Designing a minibinder against an actinomycete cupin domain

The target is a cupin domain-containing protein from Actinomycetes, and the sequence used here may be just one domain of it. The site is a face of beta strands with their adjoining loops, and the binder is a helical protein of 94 residues. All structures here are models, and every statement about binding is a prediction drawn from the modelled interface, not a measurement.

Target sequence: MDASDGRRTAVYRIEAQPGEPRLSEAHMPRTAEHLMIGAGRALAGPAGEPVELGPGDYLTHPGDAPHVFQALEPGTSAVIVMEHR

Starting binder: SEEEEIEKAVDILYEMIFKDPEKVLKKIEKLNFEEEEESNNVEVIIQIIEAIIAALSNGSKTGKAGAKIMLDLIKNDDEMKKSIKKLLDKIKKQ

Computed backbone of the complex, before any changes:
Amino acid sequence: MDASDGRRTAVYRIEAQPGEPRLSEAHMPRTAEHLMIGAGRALAGPAGEPVELGPGDYLTHPGDAPHVFQALEPGTSAVIVMEHR
Amino acid sequence: SEEEEIEKAVDILYEMIFKDPEKVLKKIEKLNFEEEEESNNVEVIIQIIEAIIAALSNGSKTGKAGAKIMLDLIKNDDEMKKSIKKLLDKIKKQ
């Protein structure tokens, strides 16, 4: 984390195969994660309540809690944008 | 200024993506990017375009609204802005 919080977003892409869930630790306070599925299908969201997403589906959840991403099909792709509020 | 040109290019490319995402995708597929950072940023754009195509195919209003949110967030990212400007310049040269 830089001293000035000069970066308002962080952008990631996911390309994943079916397998073990990817667990993500809580990020900084006042962050939101925005997720959109391009291809395939995935379970994603807060670790206790993940939801199934397919192509073109969008999900946002608070980034300051544990969350998961688990591809359900080969060739699953997604974009994550972490927004700092 | 250069920053104003970058922001205008970003807006232009995003309008092109919403109007005809398949056409934009085809144009991008013909381009060659040598730098790793540029390739990664272009892949983000590709994945969003694919998501928009899928959302339109499914008739999903929530997916279409989500795609707009994603694009608006990305246009505020300093590194993505620069990559988007370079991408638009390459598309125009085709």
């Amino acid at each position: 984390m830089d001293a000035s919080d000069g970066r308002r977003t962080a952008v990631y892409r996911i390309e994943a195969q079916p397998g073990e869930p990817r667990l993500s630790e809580a990020h900084m306070p006042r962050t939101a994660e925005h997720l959109m599925i391009g291809a395939g299908r995935a379970l994603a969201g807060p670790a206790g309540e993940p939801v199934e997403l397919g192509p073109g589906d969008y999900l946002t959840h608070p980034g300051d809690a544990p969350h998961v991403f688990q591809a359900l099909e080969p060739g699953t792709s997604a974009v994550i944008v972490m927004e700092h509020r | 200024s250069e920053e104003e040109e970058i922001e205008k290019a970003v807006d232009i490319l995003y309008e092109m993506i919403f109007k005809d995402p398949e056409k934009v995708l085809k144009k991008i597929e013909k381009l060659n990017f040598e730098e790793e950072e540029e390739s990664n940023n272009v892949e983000v754009i590709i994945q969003i375009i694919e998501a928009i195509i899928a959302a339109l195919s499914n008739g999903s209003k929530t997916g279409k609204a989500g795609a707009k949110i994603m694009l608006d967030l990305i246009k505020n990212d300093d590194e993505m802005k620069k990559s988007i400007k370079k991408l638009l310049d390459k598309i125009k040269k085709q």

At the outset, the binder's third helix runs from target Arg13, Val11 and Val79 across Met36 to the loop at Pro55. Its fourth helix lies over target His34, Met36, Tyr58 and Val81. Each step makes one or two substitutions in the parent, meaning the best design so far, and is judged against it.

The binder is first changed by E43N and G63S, and what follows is a predicted impairment of binding. Binder residue 43 rests against target Arg13 either way, but loses its negative charge. Gly63 only grazes target Met36 and Gly56, whereas the serine hydrogen-bonds to the Gly56 backbone and to Asp57. Those bonds may not repay the cost of stripping water from polar groups, or the lost charge may matter; the pair cannot tell us which. The parent stays.

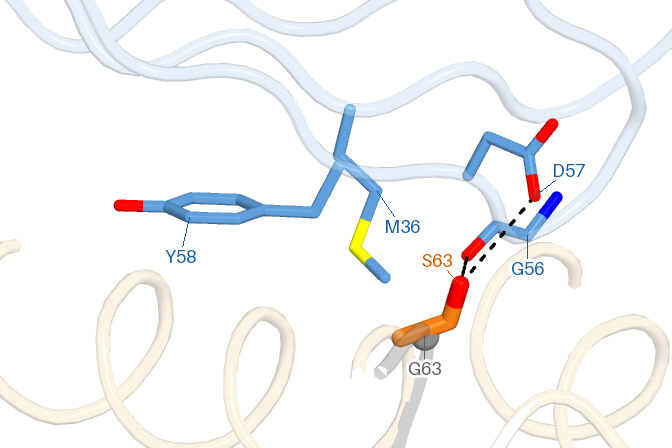
G63S beside target Met36, Gly56, Asp57 and Tyr58, with the old side chain in gray, the new one in orange and target residues in blue. The close-ups each come from a single predicted structure, whose polar contacts are dashed; the text goes by what most predictions agree on, which may be fewer bonds.

The E50Q and E79L changes are predicted to hurt binding. Binder residue 50 loses a faint touch on target Gly38, and residue 79 has no lasting contact before or after. The larger differences lie elsewhere: binder Ala54 and Asn58 both let go of target Pro55, and Gln47 leaves Val79. Binder Ile48 and Ala55 pick up target Val11 and Met36, respectively, which apparently does not compensate. Both substitutions are dropped.

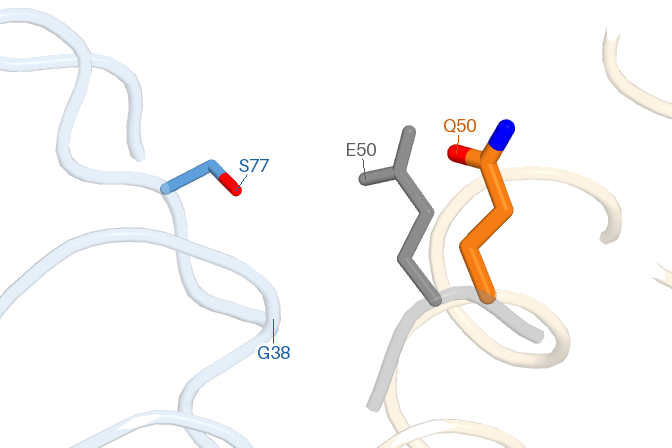
E50Q with target Gly38 and Ser77.

With G66S and I69V, the modelled complex holds about as well as before. Binder Ser66 turns the glycine's marginal contacts into packing against target Met36 and a hydrogen bond to the Gly56 backbone, while the shorter Val69 still reaches target Tyr58. Along the third helix, some contacts with target Arg13 and Val79 are traded for others. Gains and losses may simply cancel, and the parent is retained.

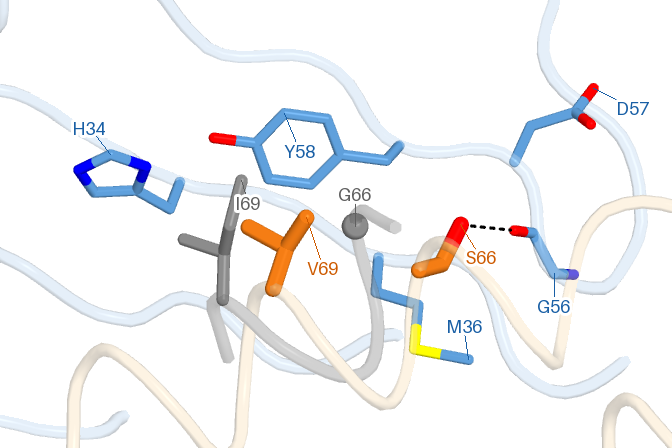
G66S and I69V near target His34, Met36, Gly56, Asp57 and Tyr58.

Following A55S and M80Y, predicted affinity decreases relative to the parent. Binder Ser55 keeps the alanine's contact with target Gly56 and adds Met36, and Tyr80 settles against target Val11, which the methionine only brushed. Binder Asp77 gains packing with target Thr9, while Val44 loses target Arg13. A hydroxyl beside greasy Met36 could be costly, but the contacts offer no clear explanation, and neither substitution is kept.

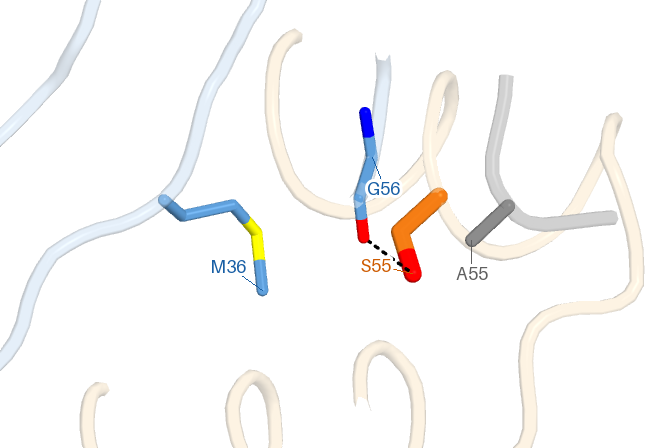
A55S next to target Met36 and Gly56.

Next the binder is changed by E43K and A67G, with no net effect on predicted binding. Binder Lys43 still lies against target Arg13, now with like charges close together, and Gly67 gives up most of the alanine's contact with target Met36. Both look unfavorable on paper, so I infer that neither the acid nor the methyl group is essential in this parent, which stays in place.

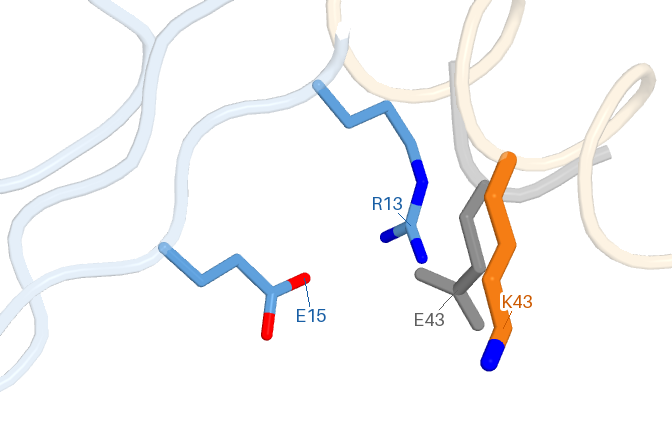
E43K with target Arg13 and Glu15.

The E79D change is neutral for predicted binding. Neither acid at this position in the binder's fifth helix holds on to the target. Shortening the side chain while keeping its charge leaves the interface alone, as one would expect, and the parent is unchanged.

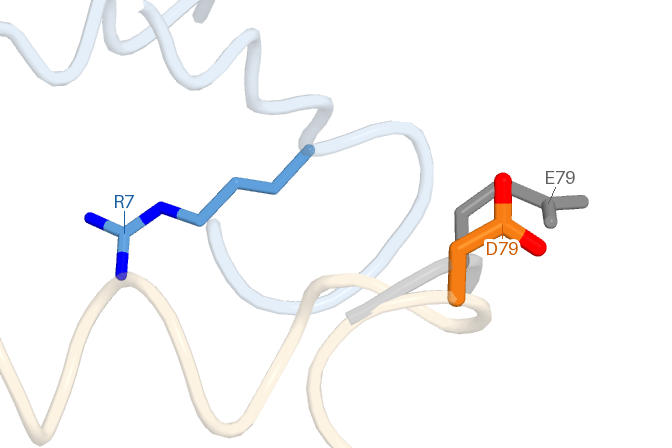
E79D and target Arg7.

Owing to L73I and E79K, the modelled complex weakens. Binder Ile73 meets the same target residues as the leucine, His34, Val81 and Glu83, and Lys79 remains out of contact. Binder Gln47 loses target Val79, although Glu43 gains a salt bridge to target Arg13 and Ser60 a hydrogen bond to target Asp57. Beta-branched isoleucine may suit the helix less well, or the charge reversal may be unwelcome near the target's arginines. The contacts do not settle it, and both are discarded.

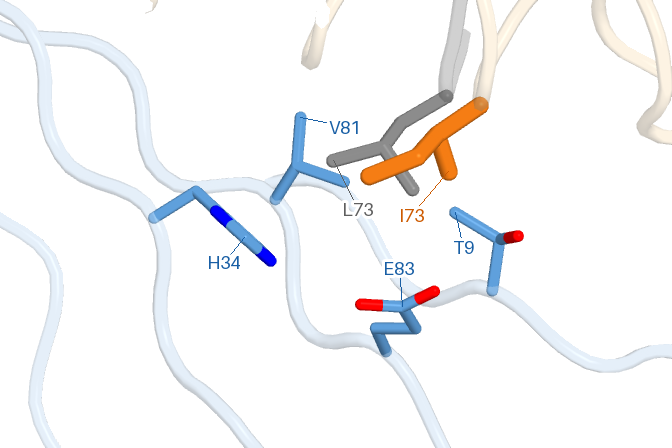
L73I among target Thr9, His34, Val81 and Glu83.

After Q47D, predicted affinity is maintained at about the parent's level. Binder Gln47 leans on target Arg13 and Val79; the aspartate keeps Val79 and forms a salt bridge with Arg13, as binder Glu43 now does too. Binder Ile74 gains target Val11, while Ala55 loses target Gly56. Surface salt bridges compete with water and often yield little, which may be the case here. The substitution is not adopted at this step.

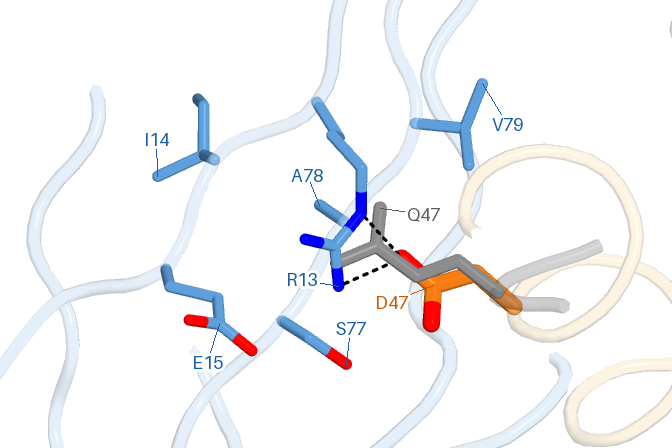
Q47D with target Arg13, Ile14, Glu15, Ser77, Ala78 and Val79.

The binder is then changed by M16L and V42A, and what follows is a predicted enhancement of binding. Neither position, one in the first helix and one in the third, engages the target before or after, so contacts do not account for the result. Alanine favors a helix more than valine does, and leucine might alter the binder's internal packing, but these are guesses. Both substitutions go into the new parent.

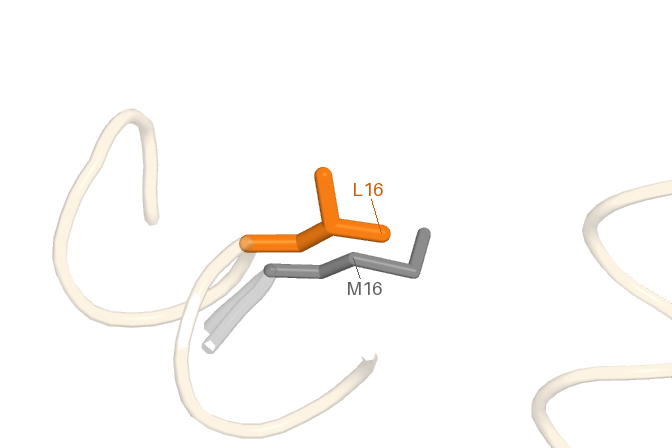
M16L in the binder, with no target residue close enough to be drawn.

The N58K change is predicted to help binding. In the current parent, binder Asn58 makes only glancing contact with target Pro55. The lysine hydrogen-bonds to that residue's backbone and forms a salt bridge with target Asp57, while binder Asn40 picks up a hydrogen bond to target Arg13. A long, positively charged side chain seems well matched to an edge that offers both a backbone carbonyl and an acid. Lys58 is carried forward.

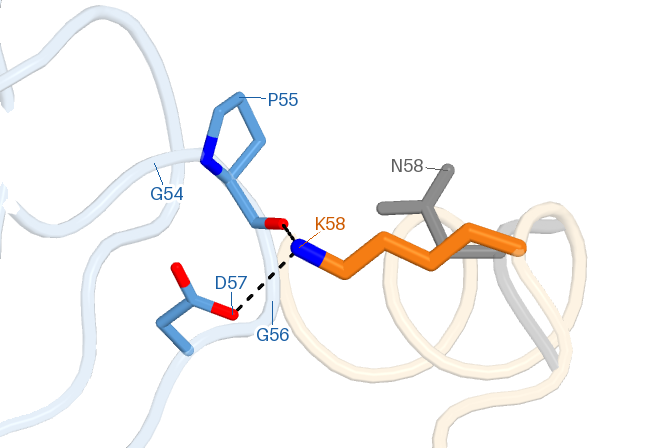
N58K beside target Gly54, Pro55, Gly56 and Asp57.

With N41L and Q47D together, the modelled complex strengthens. Binder residue 41 stays clear of the target. Asp47 exchanges the glutamine's packing against target Arg13 and Ser77 for a salt bridge to Arg13, keeping Val79. Binder Glu43 also pairs with Arg13 and escapes the like charge of target Glu15, Lys58 gains target Gly56, and Met70 gains target Ile80. In return, binder Asn40 loses its bond to Arg13 and Val44 loses Val79. Since Q47D alone was neutral in an earlier parent, the gain could come from Leu41, the combination or the altered background. Both are carried forward.

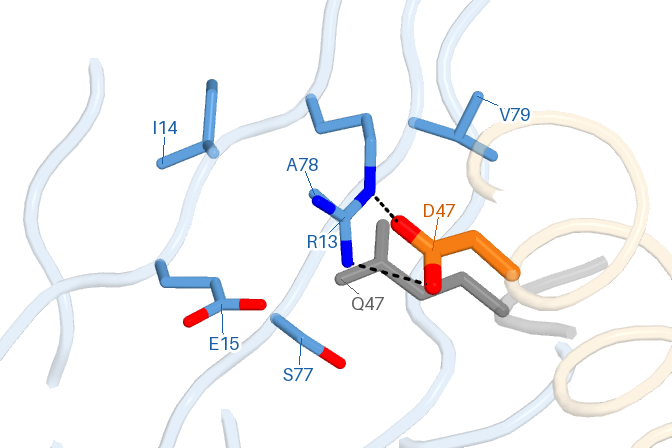
Q47D in this design, with target Arg13, Ile14, Glu15, Ser77, Ala78 and Val79.

Following D47N, computed affinity is essentially maintained. The binder's asparagine is nearly the same size as the aspartate but uncharged, so the salt bridge goes and only light contact with target Arg13, Ala78 and Val79 remains. That suggests this bridge contributes little by itself. The parent keeps Asp47.

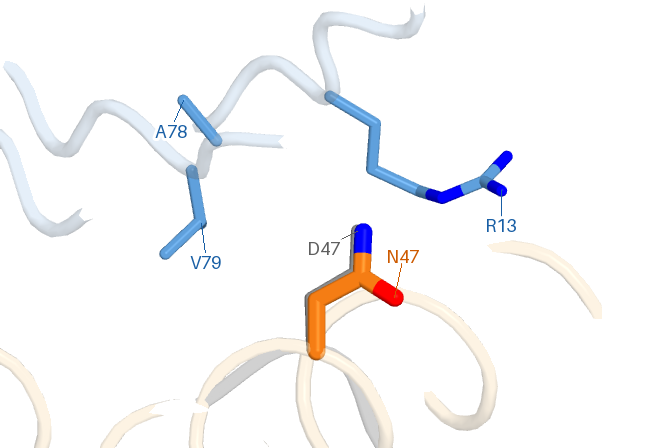
D47N with target Arg13, Ala78 and Val79.

The binder is changed by M70F, and the predicted consequence is a severe impairment of binding. Binder Met70 sits in the middle of the strand face, against target His34, Leu35, Met36, Tyr58, Val79, Ile80 and Val81. Phenylalanine touches the same residues, but binder Lys58 loses target Gly56 and Ile74 loses target Val11. My reading is that a flexible methionine molds itself to this surface, whereas a rigid ring fits poorly and disturbs contacts on either side. Met70 stays.

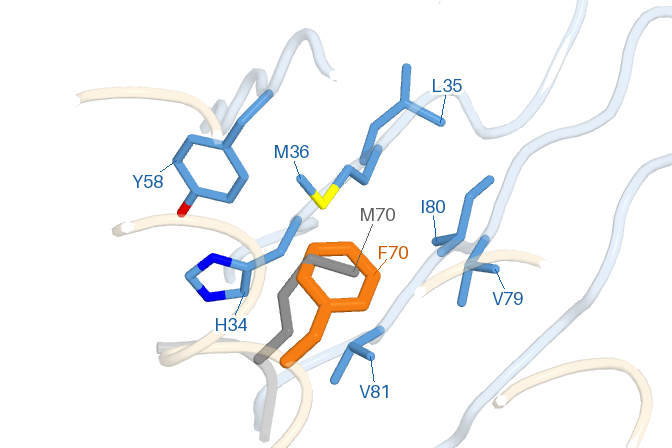
M70F against target His34, Leu35, Met36, Tyr58, Val79, Ile80 and Val81.

The D47R change is roughly neutral for predicted binding. Binder Arg47 lies against target Val79 and Arg13, despite sharing the latter's charge, and reaches target Glu15 for a new salt bridge. Binder Glu43 loses its own bridge to Arg13. With acid, amide and base all faring alike, position 47 appears tolerant, perhaps because the target offers both charges nearby. The parent is retained.

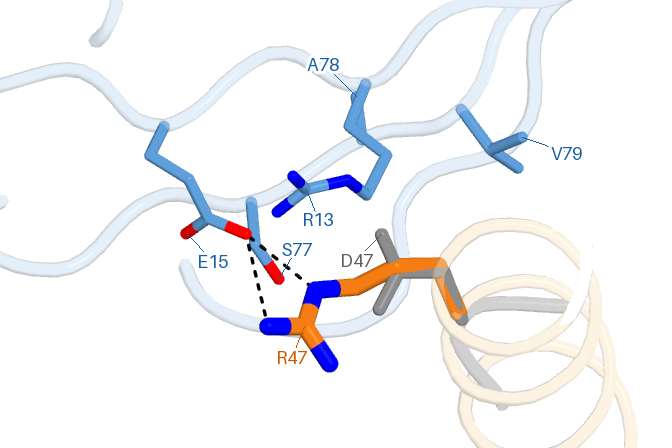
D47R with target Arg13, Glu15, Ser77, Ala78 and Val79.

Owing to A67G and M70Y, the modelled complex weakens sharply. Binder Gly67 again retreats from target Met36. Tyr70 keeps most of the methionine's neighbors and makes hydrogen bonds to the backbone of target His34, Leu35, Met36 and Val79, yet those strand groups are probably already paired within the sheet. The binder's Lys58 and Ile74 lose the same contacts as with phenylalanine, and Ile48 also leaves target Val79. A67G was tolerated in an earlier pair and a ring at 70 was damaging alone, so tyrosine is the likelier cause, though it is not isolated here. Neither is kept.

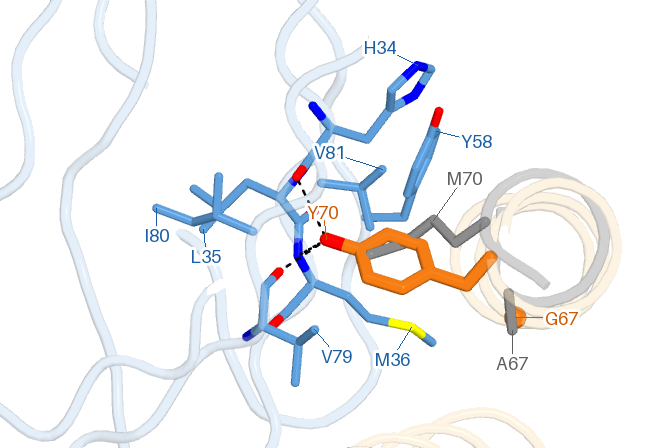
M70Y and A67G over target His34, Leu35, Met36, Tyr58, Val79, Ile80 and Val81.

Following E43Q and A54L, predicted affinity falls far below the parent's. Binder Gln43 still touches target Arg13 but cannot form the salt bridge. Leu54 meets target Pro55 as the alanine did, while binder Lys58 loses target Gly56. The larger side chain may prop the helix away from the loop, and the lost bridge may add to the cost, but the two effects cannot be separated. The parent stands.

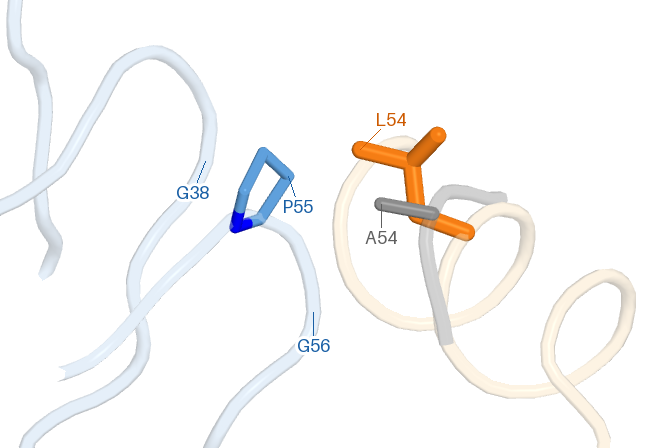
A54L beside target Gly38, Pro55 and Gly56.

The best design is therefore the one carrying M16L, N41L, V42A, Q47D and N58K. It is predicted to bind far better than the starting binder, and its interface is modelled with confidence.

Final binder: SEEEEIEKAVDILYELIFKDPEKVLKKIEKLNFEEEEESNLAEVIIDIIEAIIAALSKGSKTGKAGAKIMLDLIKNDDEMKKSIKKLLDKIKKQ

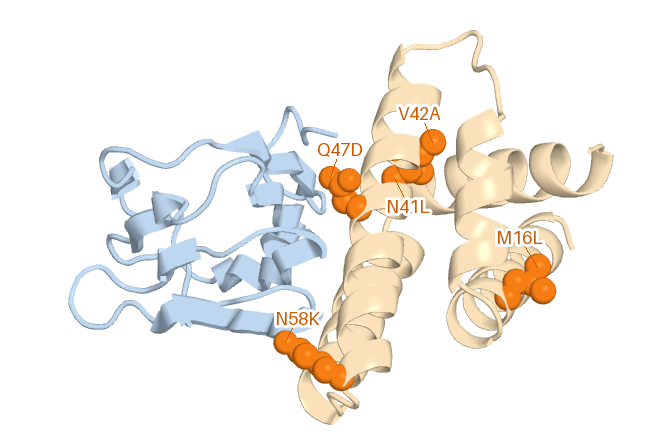
The whole final complex, with the target in pale blue, the binder in pale orange and the side chains that differ from the start as orange spheres.

What the predictions favor against this target is a close, nonpolar fit to the strands, with charged contacts at the edges. Binder position 70 is central and does best as flexible methionine among the residues tried. Around it, binder Val44, Ile48, Leu73 and Ile74 cover target Val11, Val79 and Val81, and alanines at 51, 54, 55 and 67 lie close against target Met36, Pro55 and Gly56, although only some of these positions were varied.

At one edge, the predictions favor lysine at binder 58, reaching the target's Pro55 backbone and Asp57, the only gain traced to a single substitution. At another, binder Glu43 and Asp47 pair with target Arg13, though 47 accepts several polar side chains, and binder Asp77 pairs with target Arg8. Leu16, Leu41 and Ala42 in the binder are worth keeping despite lying off the interface, since each arrived with a predicted gain. The models argue against aromatic rings at 70 and, less certainly, against bulk at 54 combined with loss of the acid at 43. They also give no reason to add hydrogen bonds for their own sake, as the designs with new hydroxyl groups at the interface are predicted to bind no better, and usually worse.